A minibinder against the sulfurtransferase subunit TusB

The target was TusB from Candidatus Methylospira mobilis: MSTLHLLSQPQALEACLSRAEEGDVVLILGAGALVCRHPEKCATRINLQWRVMRDALEMHGITEARLPHSLQCIDYAAFVDLAAAASRCLSWF

The starting design was a 67-residue minibinder: MRVYEFESDPERAEILRGVRAIFEPKPGEPDTPAGILRRFERARDSFSEEQLEVIYELFRALFPEFQ

Predicted complex (target, then binder):
Amino acid sequence: MSTLHLLSQPQALEACLSRAEEGDVVLILGAGALVCRHPEKCATRINLQWRVMRDALEMHGITEARLPHSLQCIDYAAFVDLAAAASRCLSWF
Amino acid sequence: MRVYEFESDPERAEILRGVRAIFEPKPGEPDTPAGILRRFERARDSFSEEQLEVIYELFRALFPEFQ
């Protein structure tokens, strides 16, 4: 019973984290990728599963190799897999 | 800030697995929203009403401008 959180704007990060619970997935997409330039919360909220869309990183010029290991880069097919496994999905934008 | 919410269950999860292919780029195709929409448009007539509903929910979740 886990929630998939979709974070598409960086300013929604704190609201998303205030609702996210242990075992939830946070998938960063679109403009949300700007969060990855300062990924401190991804590295410290280790009770969450962190993912980021590859195209979002590319759009914002962020190098995947420089991200913390806890932040996994994925594609859209993997997003569908996450949505199928989650009990619900919340989109933050 | 806007929050969009939908629930998933075993039946919906199985439908998601059935539509997964439009989210996979063919070799040489970009893995982008435009590519997804193109593949969807080419295959639209092959989807059931239930599959279409799930696909549109995914589009609303992925693409905030989509209604």

The site had two parts. The binder's first strand paired with the target strand running from Arg88 to Phe93, while its helices covered a largely hydrophobic helical surface formed by the target's Tyr76, Ala77, Phe79, Val80, Ala83 and Ala84, with Asp75 and Asp81 nearby. All the structures and binding effects here came from computation, not experiment. Each variant was made by editing the best design so far and was then compared with it.

We began with L62A, in the binder's third helix, where Leu62 packed against the target's Tyr76 and Phe79. Computed binding went up. Alanine still touched both rings, but the pose shifted and the strand pairing slid by two residues, so that binder Arg2 paired with target Ser91 and binder Tyr4 with target Cys89. A smaller side chain may have let the helix settle more comfortably. This became the best design so far.

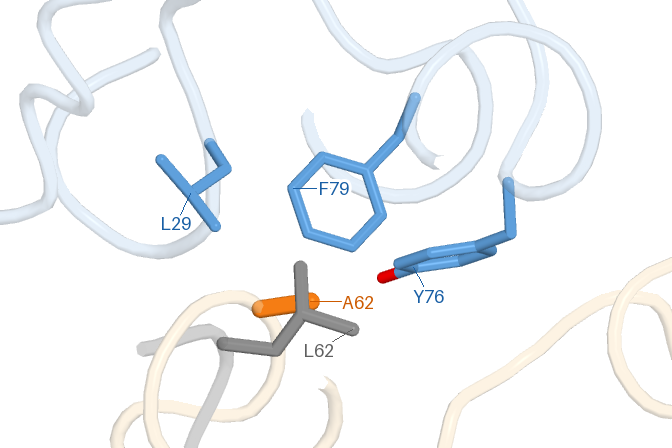
L62A beside target Leu29, Tyr76 and Phe79, with the old side chain gray, the new one orange and the target's residues blue. The close-ups each come from a single predicted structure, whose polar contacts are dashed; the text counts only contacts that most of the models share.

F23Y changed a residue in the first helix that packed on target Tyr76 and Val80 and made a backbone hydrogen bond with Ala77. Computed binding went down sharply. Tyrosine kept the packing, though not the hydrogen bond. Its hydroxyl was probably costly to accommodate against such a nonpolar patch.

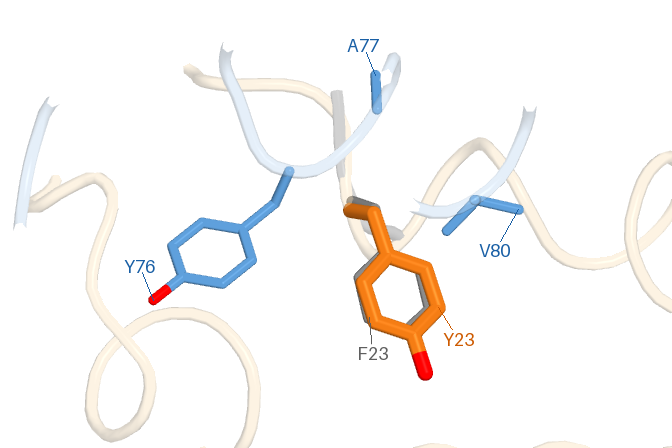
F23Y with target Tyr76, Ala77 and Val80.

On the same helix, R20L replaced an arginine that lay across target Ala77 and Val80 and formed a salt bridge with Asp81. Here computed binding went down. Leucine preserved the nonpolar contacts but could not pair with the acid, and the strand moved back toward its original pairing. Arginine likely suited this spot because it offered both a greasy stem and a charged tip.

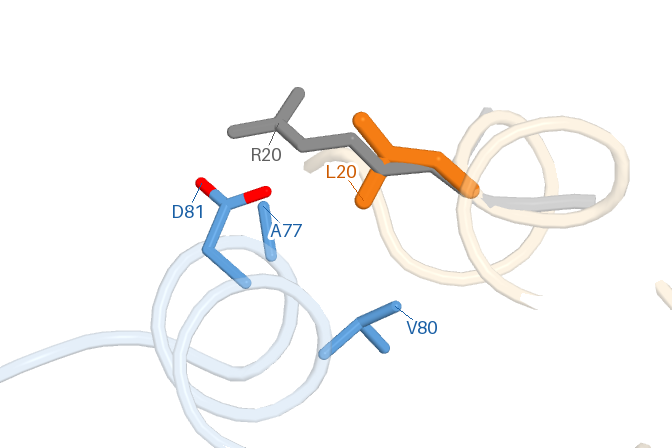
R20L with target Ala77, Val80 and Asp81.

Next came D31Y, in a binder loop where Asp31 sat close to the like charge of target Asp75. Computed binding went down, although the tyrosine removed that repulsion, packed on Asp75 and Tyr76, and hydrogen-bonded to the target backbone at Tyr76 and Ala77. The contacts did not explain the loss.

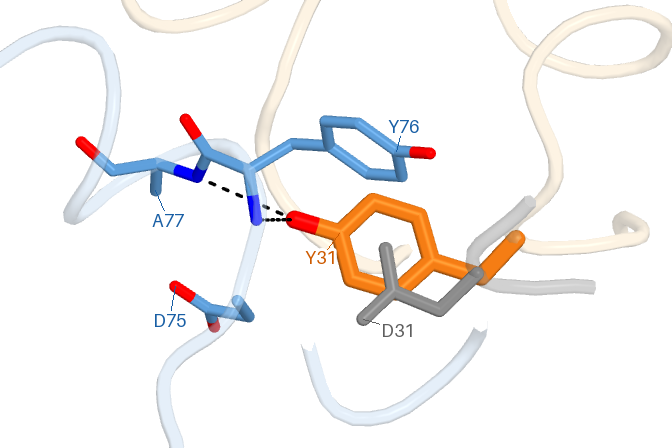
D31Y with target Asp75, Tyr76 and Ala77.

F63I altered the loop just after the third helix, where Phe63 rested against target Tyr76. With this edit, computed binding went down. Isoleucine found no lasting contact with the target, and the strand pairing shifted. The shorter, branched side chain apparently could not stand in for the ring.

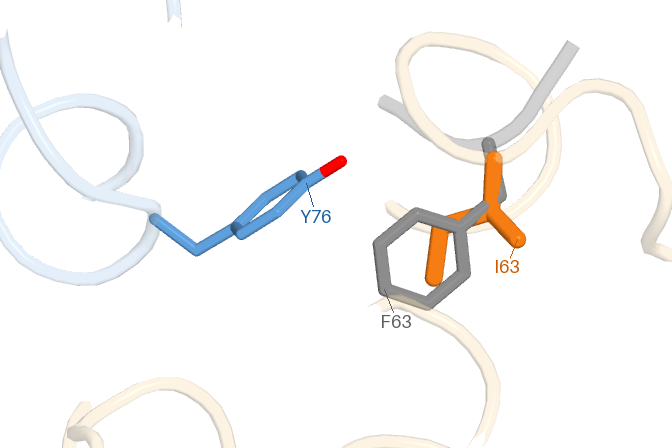
F63I with target Tyr76.

A62I returned to the alanine that touched target Tyr76 and Phe79. The variant's computed binding went down. Isoleucine kept both contacts and reached target Leu29 as well, while the strand reverted to its starting alignment. Like the original leucine, it may simply have been too bulky here.

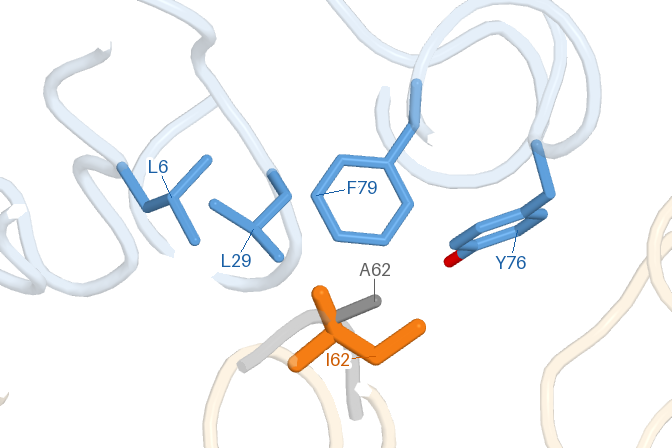
A62I with target Leu6, Leu29, Tyr76 and Phe79.

F63H put a different ring in place of the phenylalanine packed on target Tyr76. Computed binding went down. Histidine hydrogen-bonded to Tyr76, and the pose shifted. A polar link seemed a poor exchange for the packing of a larger, nonpolar ring.

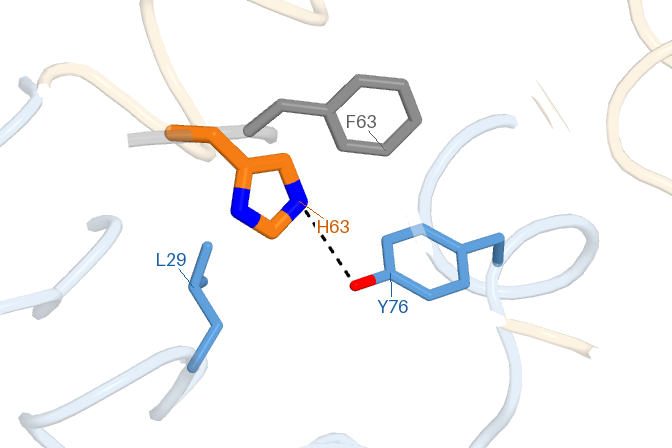
F63H with target Leu29 and Tyr76.

At the binder's N-terminus, M1V replaced a methionine that lay on target Leu90 and Trp92. Computed binding went up. Valine packed on target Ala12, and the strand regained its starting alignment: binder Arg2 paired with target Phe93, Tyr4 paired with Ser91, and Val3 packed on Trp92. A compact residue may have fitted the strand's end better, though realignment alone was not the explanation, since it had also appeared in poorer variants. We carried M1V forward alongside L62A.

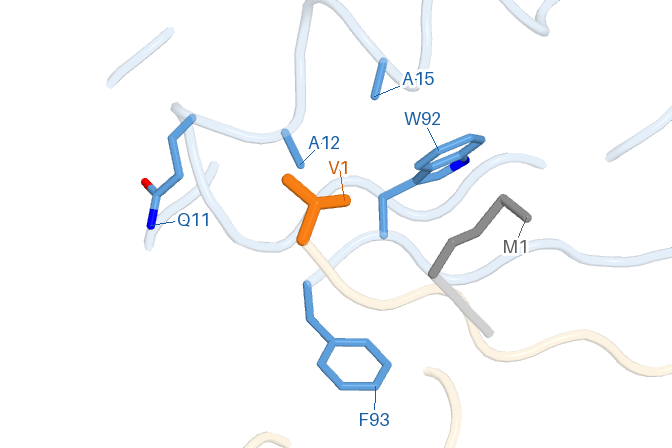
M1V, with the old binder laid onto the new pose, beside target Gln11, Ala12, Ala15, Trp92 and Phe93.

E24Y changed a loop residue just past the first helix, a glutamate that only grazed target Ala77. Computed binding went down a long way. Tyrosine did pack on Ala77, but its neighbors suffered: binder Phe23 lost its backbone hydrogen bond with Ala77, and binder Pro25 left target Asp75. The large ring probably displaced the loop.

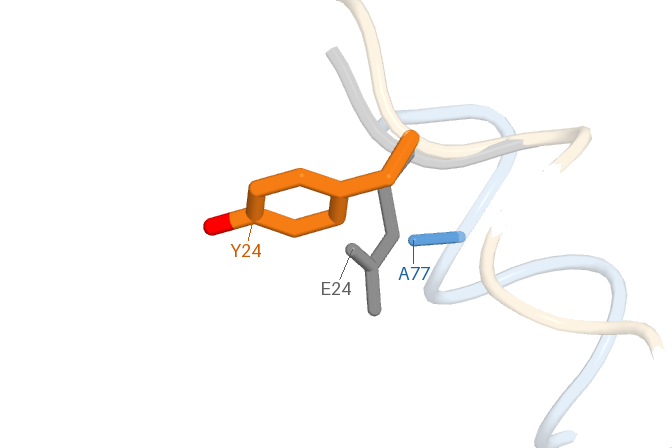
E24Y with target Ala77.

The next variant combined Y4E and P33L. Binder Tyr4 paired through its backbone with target Ser91, and Pro33, in the second helix, packed on target Tyr76. Computed binding went down for the pair. Glu4 kept the pairing and touched target Phe93, whereas Leu33 gave up Tyr76 and made a backbone hydrogen bond to target Asp55. Losing the proline's packing may have mattered, but the two edits could not be separated.

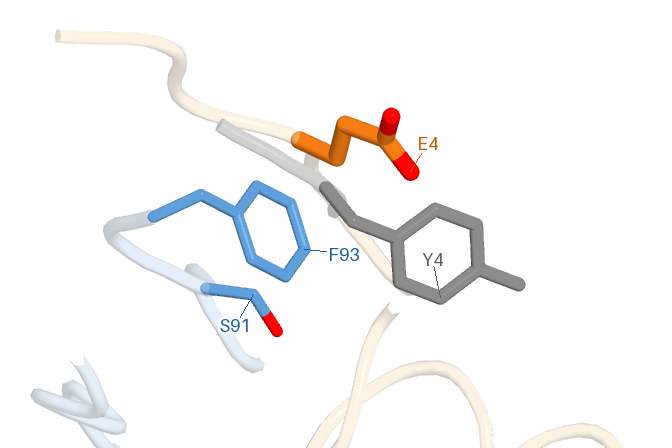
Y4E with target Ser91 and Phe93.

F63L offered leucine in place of the ring that rested on target Tyr76. Again computed binding went down. Leucine scarcely reached the tyrosine. With isoleucine, histidine and leucine all falling short, the position seemed to need the broad, nonpolar face of phenylalanine.

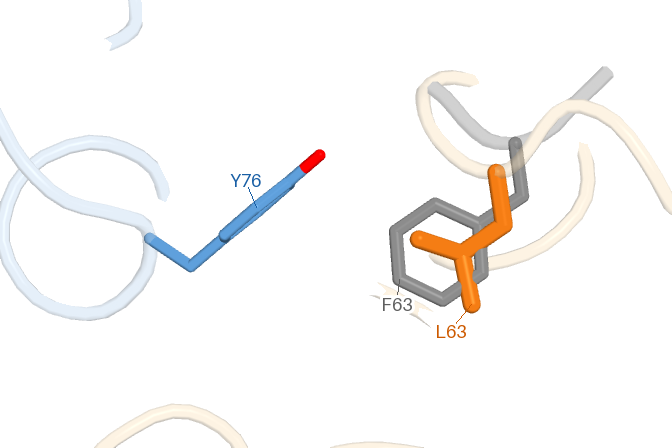
F63L with target Tyr76.

In the third helix, L58R replaced a leucine packed against target Phe79. Computed binding went down steeply. Arginine only brushed Phe79 and Ala83, and the first helix loosened too, with binder Leu16 losing target Val80 and binder Phe23 losing its hydrogen bond. A long, charged side chain likely disrupted the hydrophobic center of the interface.

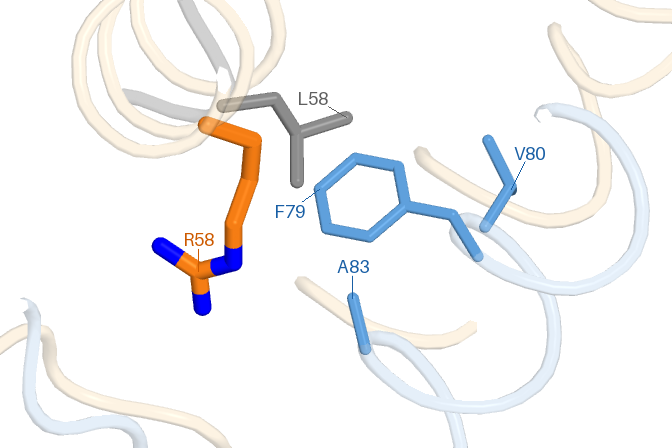
L58R with target Phe79, Val80 and Ala83.

Y4H was a single edit to the strand residue whose backbone paired with target Ser91. Its computed binding went down. Histidine maintained the pairing, while binder Gln67 lost contact with target Phe93, as it had in the variant containing Y4E. Tyrosine may have helped organize this corner of the binder, although the evidence was indirect.

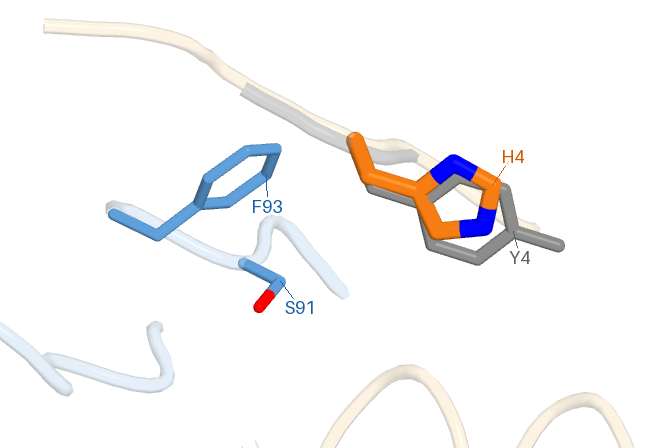
Y4H with target Ser91 and Phe93.

S8T and E24A were then made together. Binder Ser8, in the loop after the strand, shared a backbone hydrogen bond with target Ser87, and Glu24 lightly touched target Ala77. Computed binding went up. Threonine kept the bond with Ser87, added one to the backbone of target Ala83 and packed on Ala84, while Ala24 remained at the fringe of Ala77. Threonine's hydroxyl and methyl offered a plausible reason, but neither edit was tested alone. Both joined the best design so far.

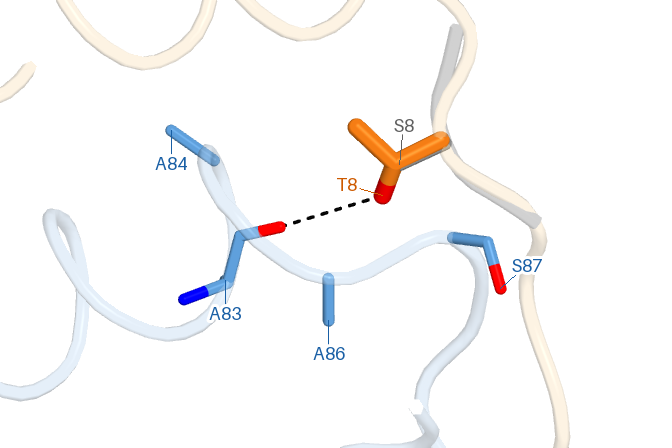
S8T with target Ala83, Ala84, Ala86 and Ser87.

R17V changed an arginine on the first helix that had only slight contact with target Ala84. Computed binding stayed about the same. Valine made no persistent contact, suggesting that this position contributed little with either residue. The arginine was retained.

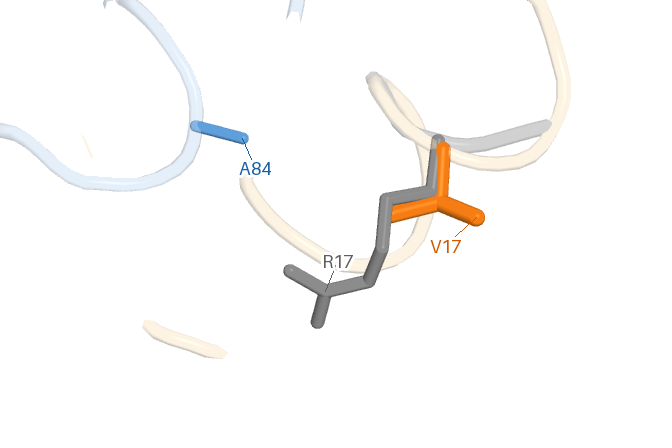
R17V with target Ala84.

Back on the strand, F6Y added a hydroxyl to a residue that both paired with and packed on target Cys89. Computed binding went down. Those contacts survived, but binder Thr8 lost its hold on target Ala83 and Ala84. The hydroxyl may have crowded the junction between the strand and the target helix.

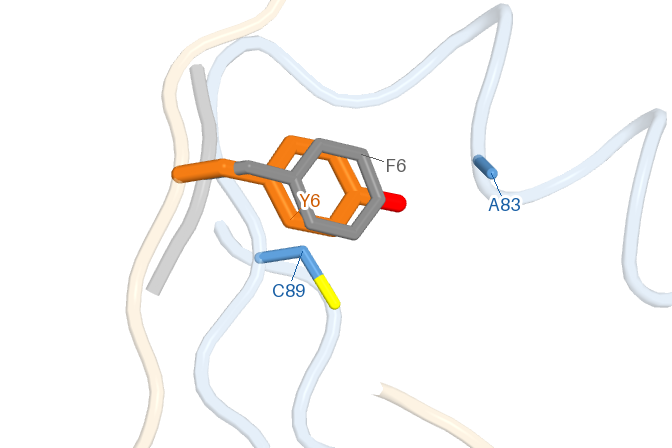
F6Y with target Ala83 and Cys89.

A62K replaced the alanine that, in the best design so far, packed on target Phe79. Computed binding went down by a wide margin. Lysine reached target Leu29, Tyr76 and Phe79, while binder Leu16 came away from target Val80. It probably brought both excess bulk and an unpaired charge into a nonpolar space where leucine and isoleucine had already fared worse than alanine.

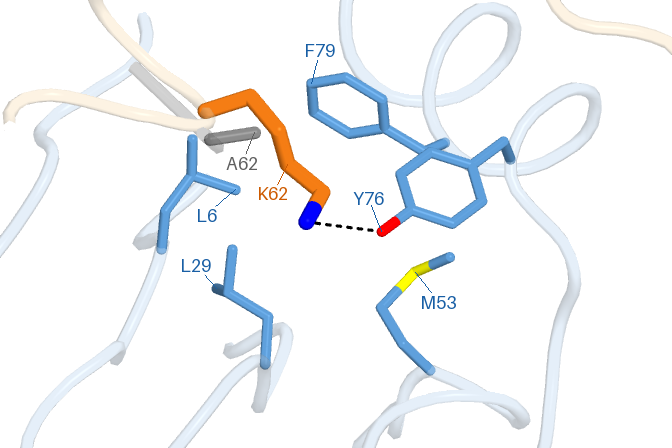
A62K with target Leu6, Leu29, Met53, Tyr76 and Phe79.

F23Y was tried on the updated design, where Phe23 still packed on target Tyr76 and Val80 and shared a backbone hydrogen bond with Ala77. Once more, computed binding went down sharply. This time tyrosine kept all those contacts and even added target Phe79. The broken hydrogen bond seen earlier therefore could not account for both results, and the hydroxyl itself remained the likelier problem.

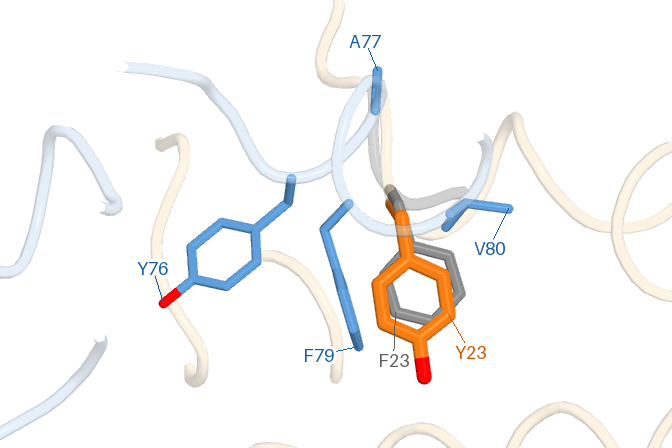
F23Y with target Tyr76, Ala77, Phe79 and Val80.

T8K replaced the threonine that engaged target Ala83, Ala84 and Ser87. Computed binding went down heavily. Lysine held none of these contacts, and the strand slipped by two residues, taking binder Val1 off target Ala12 and binder Val3 off target Trp92. This loop appeared to need a short side chain that could tuck against the end of the target helix.

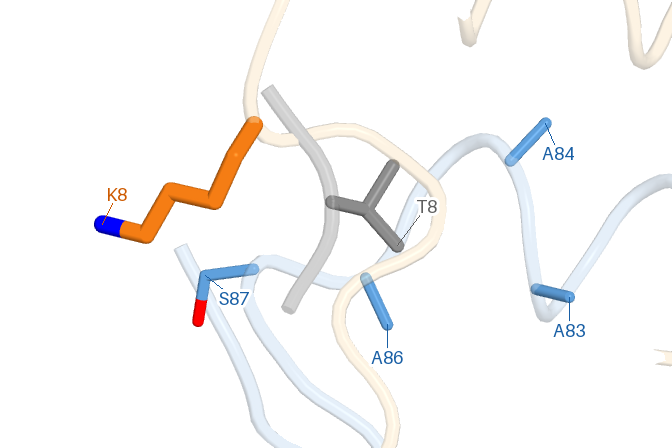
T8K with target Ala83, Ala84, Ala86 and Ser87.

The best design overall carried M1V, S8T, E24A and L62A. Its computed binding was far above that of the starting design, and its interface was predicted with confidence.

Its sequence was: VRVYEFETDPERAEILRGVRAIFAPKPGEPDTPAGILRRFERARDSFSEEQLEVIYELFRAAFPEFQ

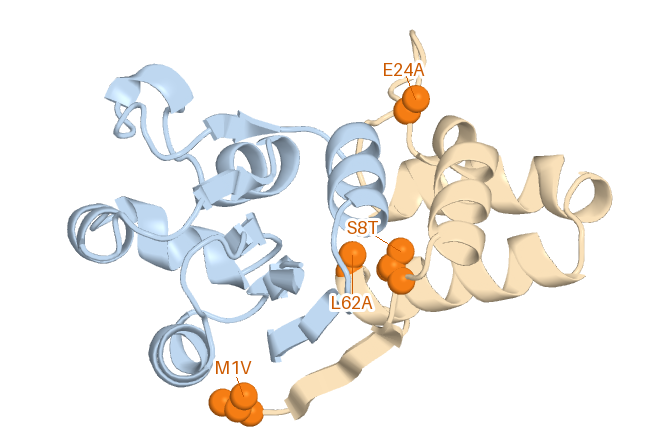
The final complex, with the target pale blue, the binder pale orange and the side chains that differ from the start as orange spheres.

So what did this target want from a binder? Along its strand, the predictions favored backbone pairing from binder positions 2, 4, 6 and 8 to target Phe93, Ser91, Cys89 and Ser87. They preferred a compact valine at position 1, tyrosine at 4 and phenylalanine at 6. Position 8 suited a short polar residue, with threonine in the best design and lysine strongly disfavored. Binder Val3 packed on target Leu90 and Trp92, and binder Glu5 formed a salt bridge with target Arg88, though neither was varied.

Over the target helix, the predictions favored nonpolar coverage of Tyr76, Phe79 and Val80, with phenylalanine at binder positions 23 and 63, leucine at 58 and a small alanine at 62. Binder Leu16, Pro33 and Ile36 completed that surface, and binder Arg20 supplied a charge where target Asp81 could answer it. The things to avoid were hydroxyls on the rings at 6 and 23, positive charges at 58 and 62, and bulk at 24 or 62. Extra contacts alone were a poor guide, since several larger side chains touched more of the target and still lowered predicted binding.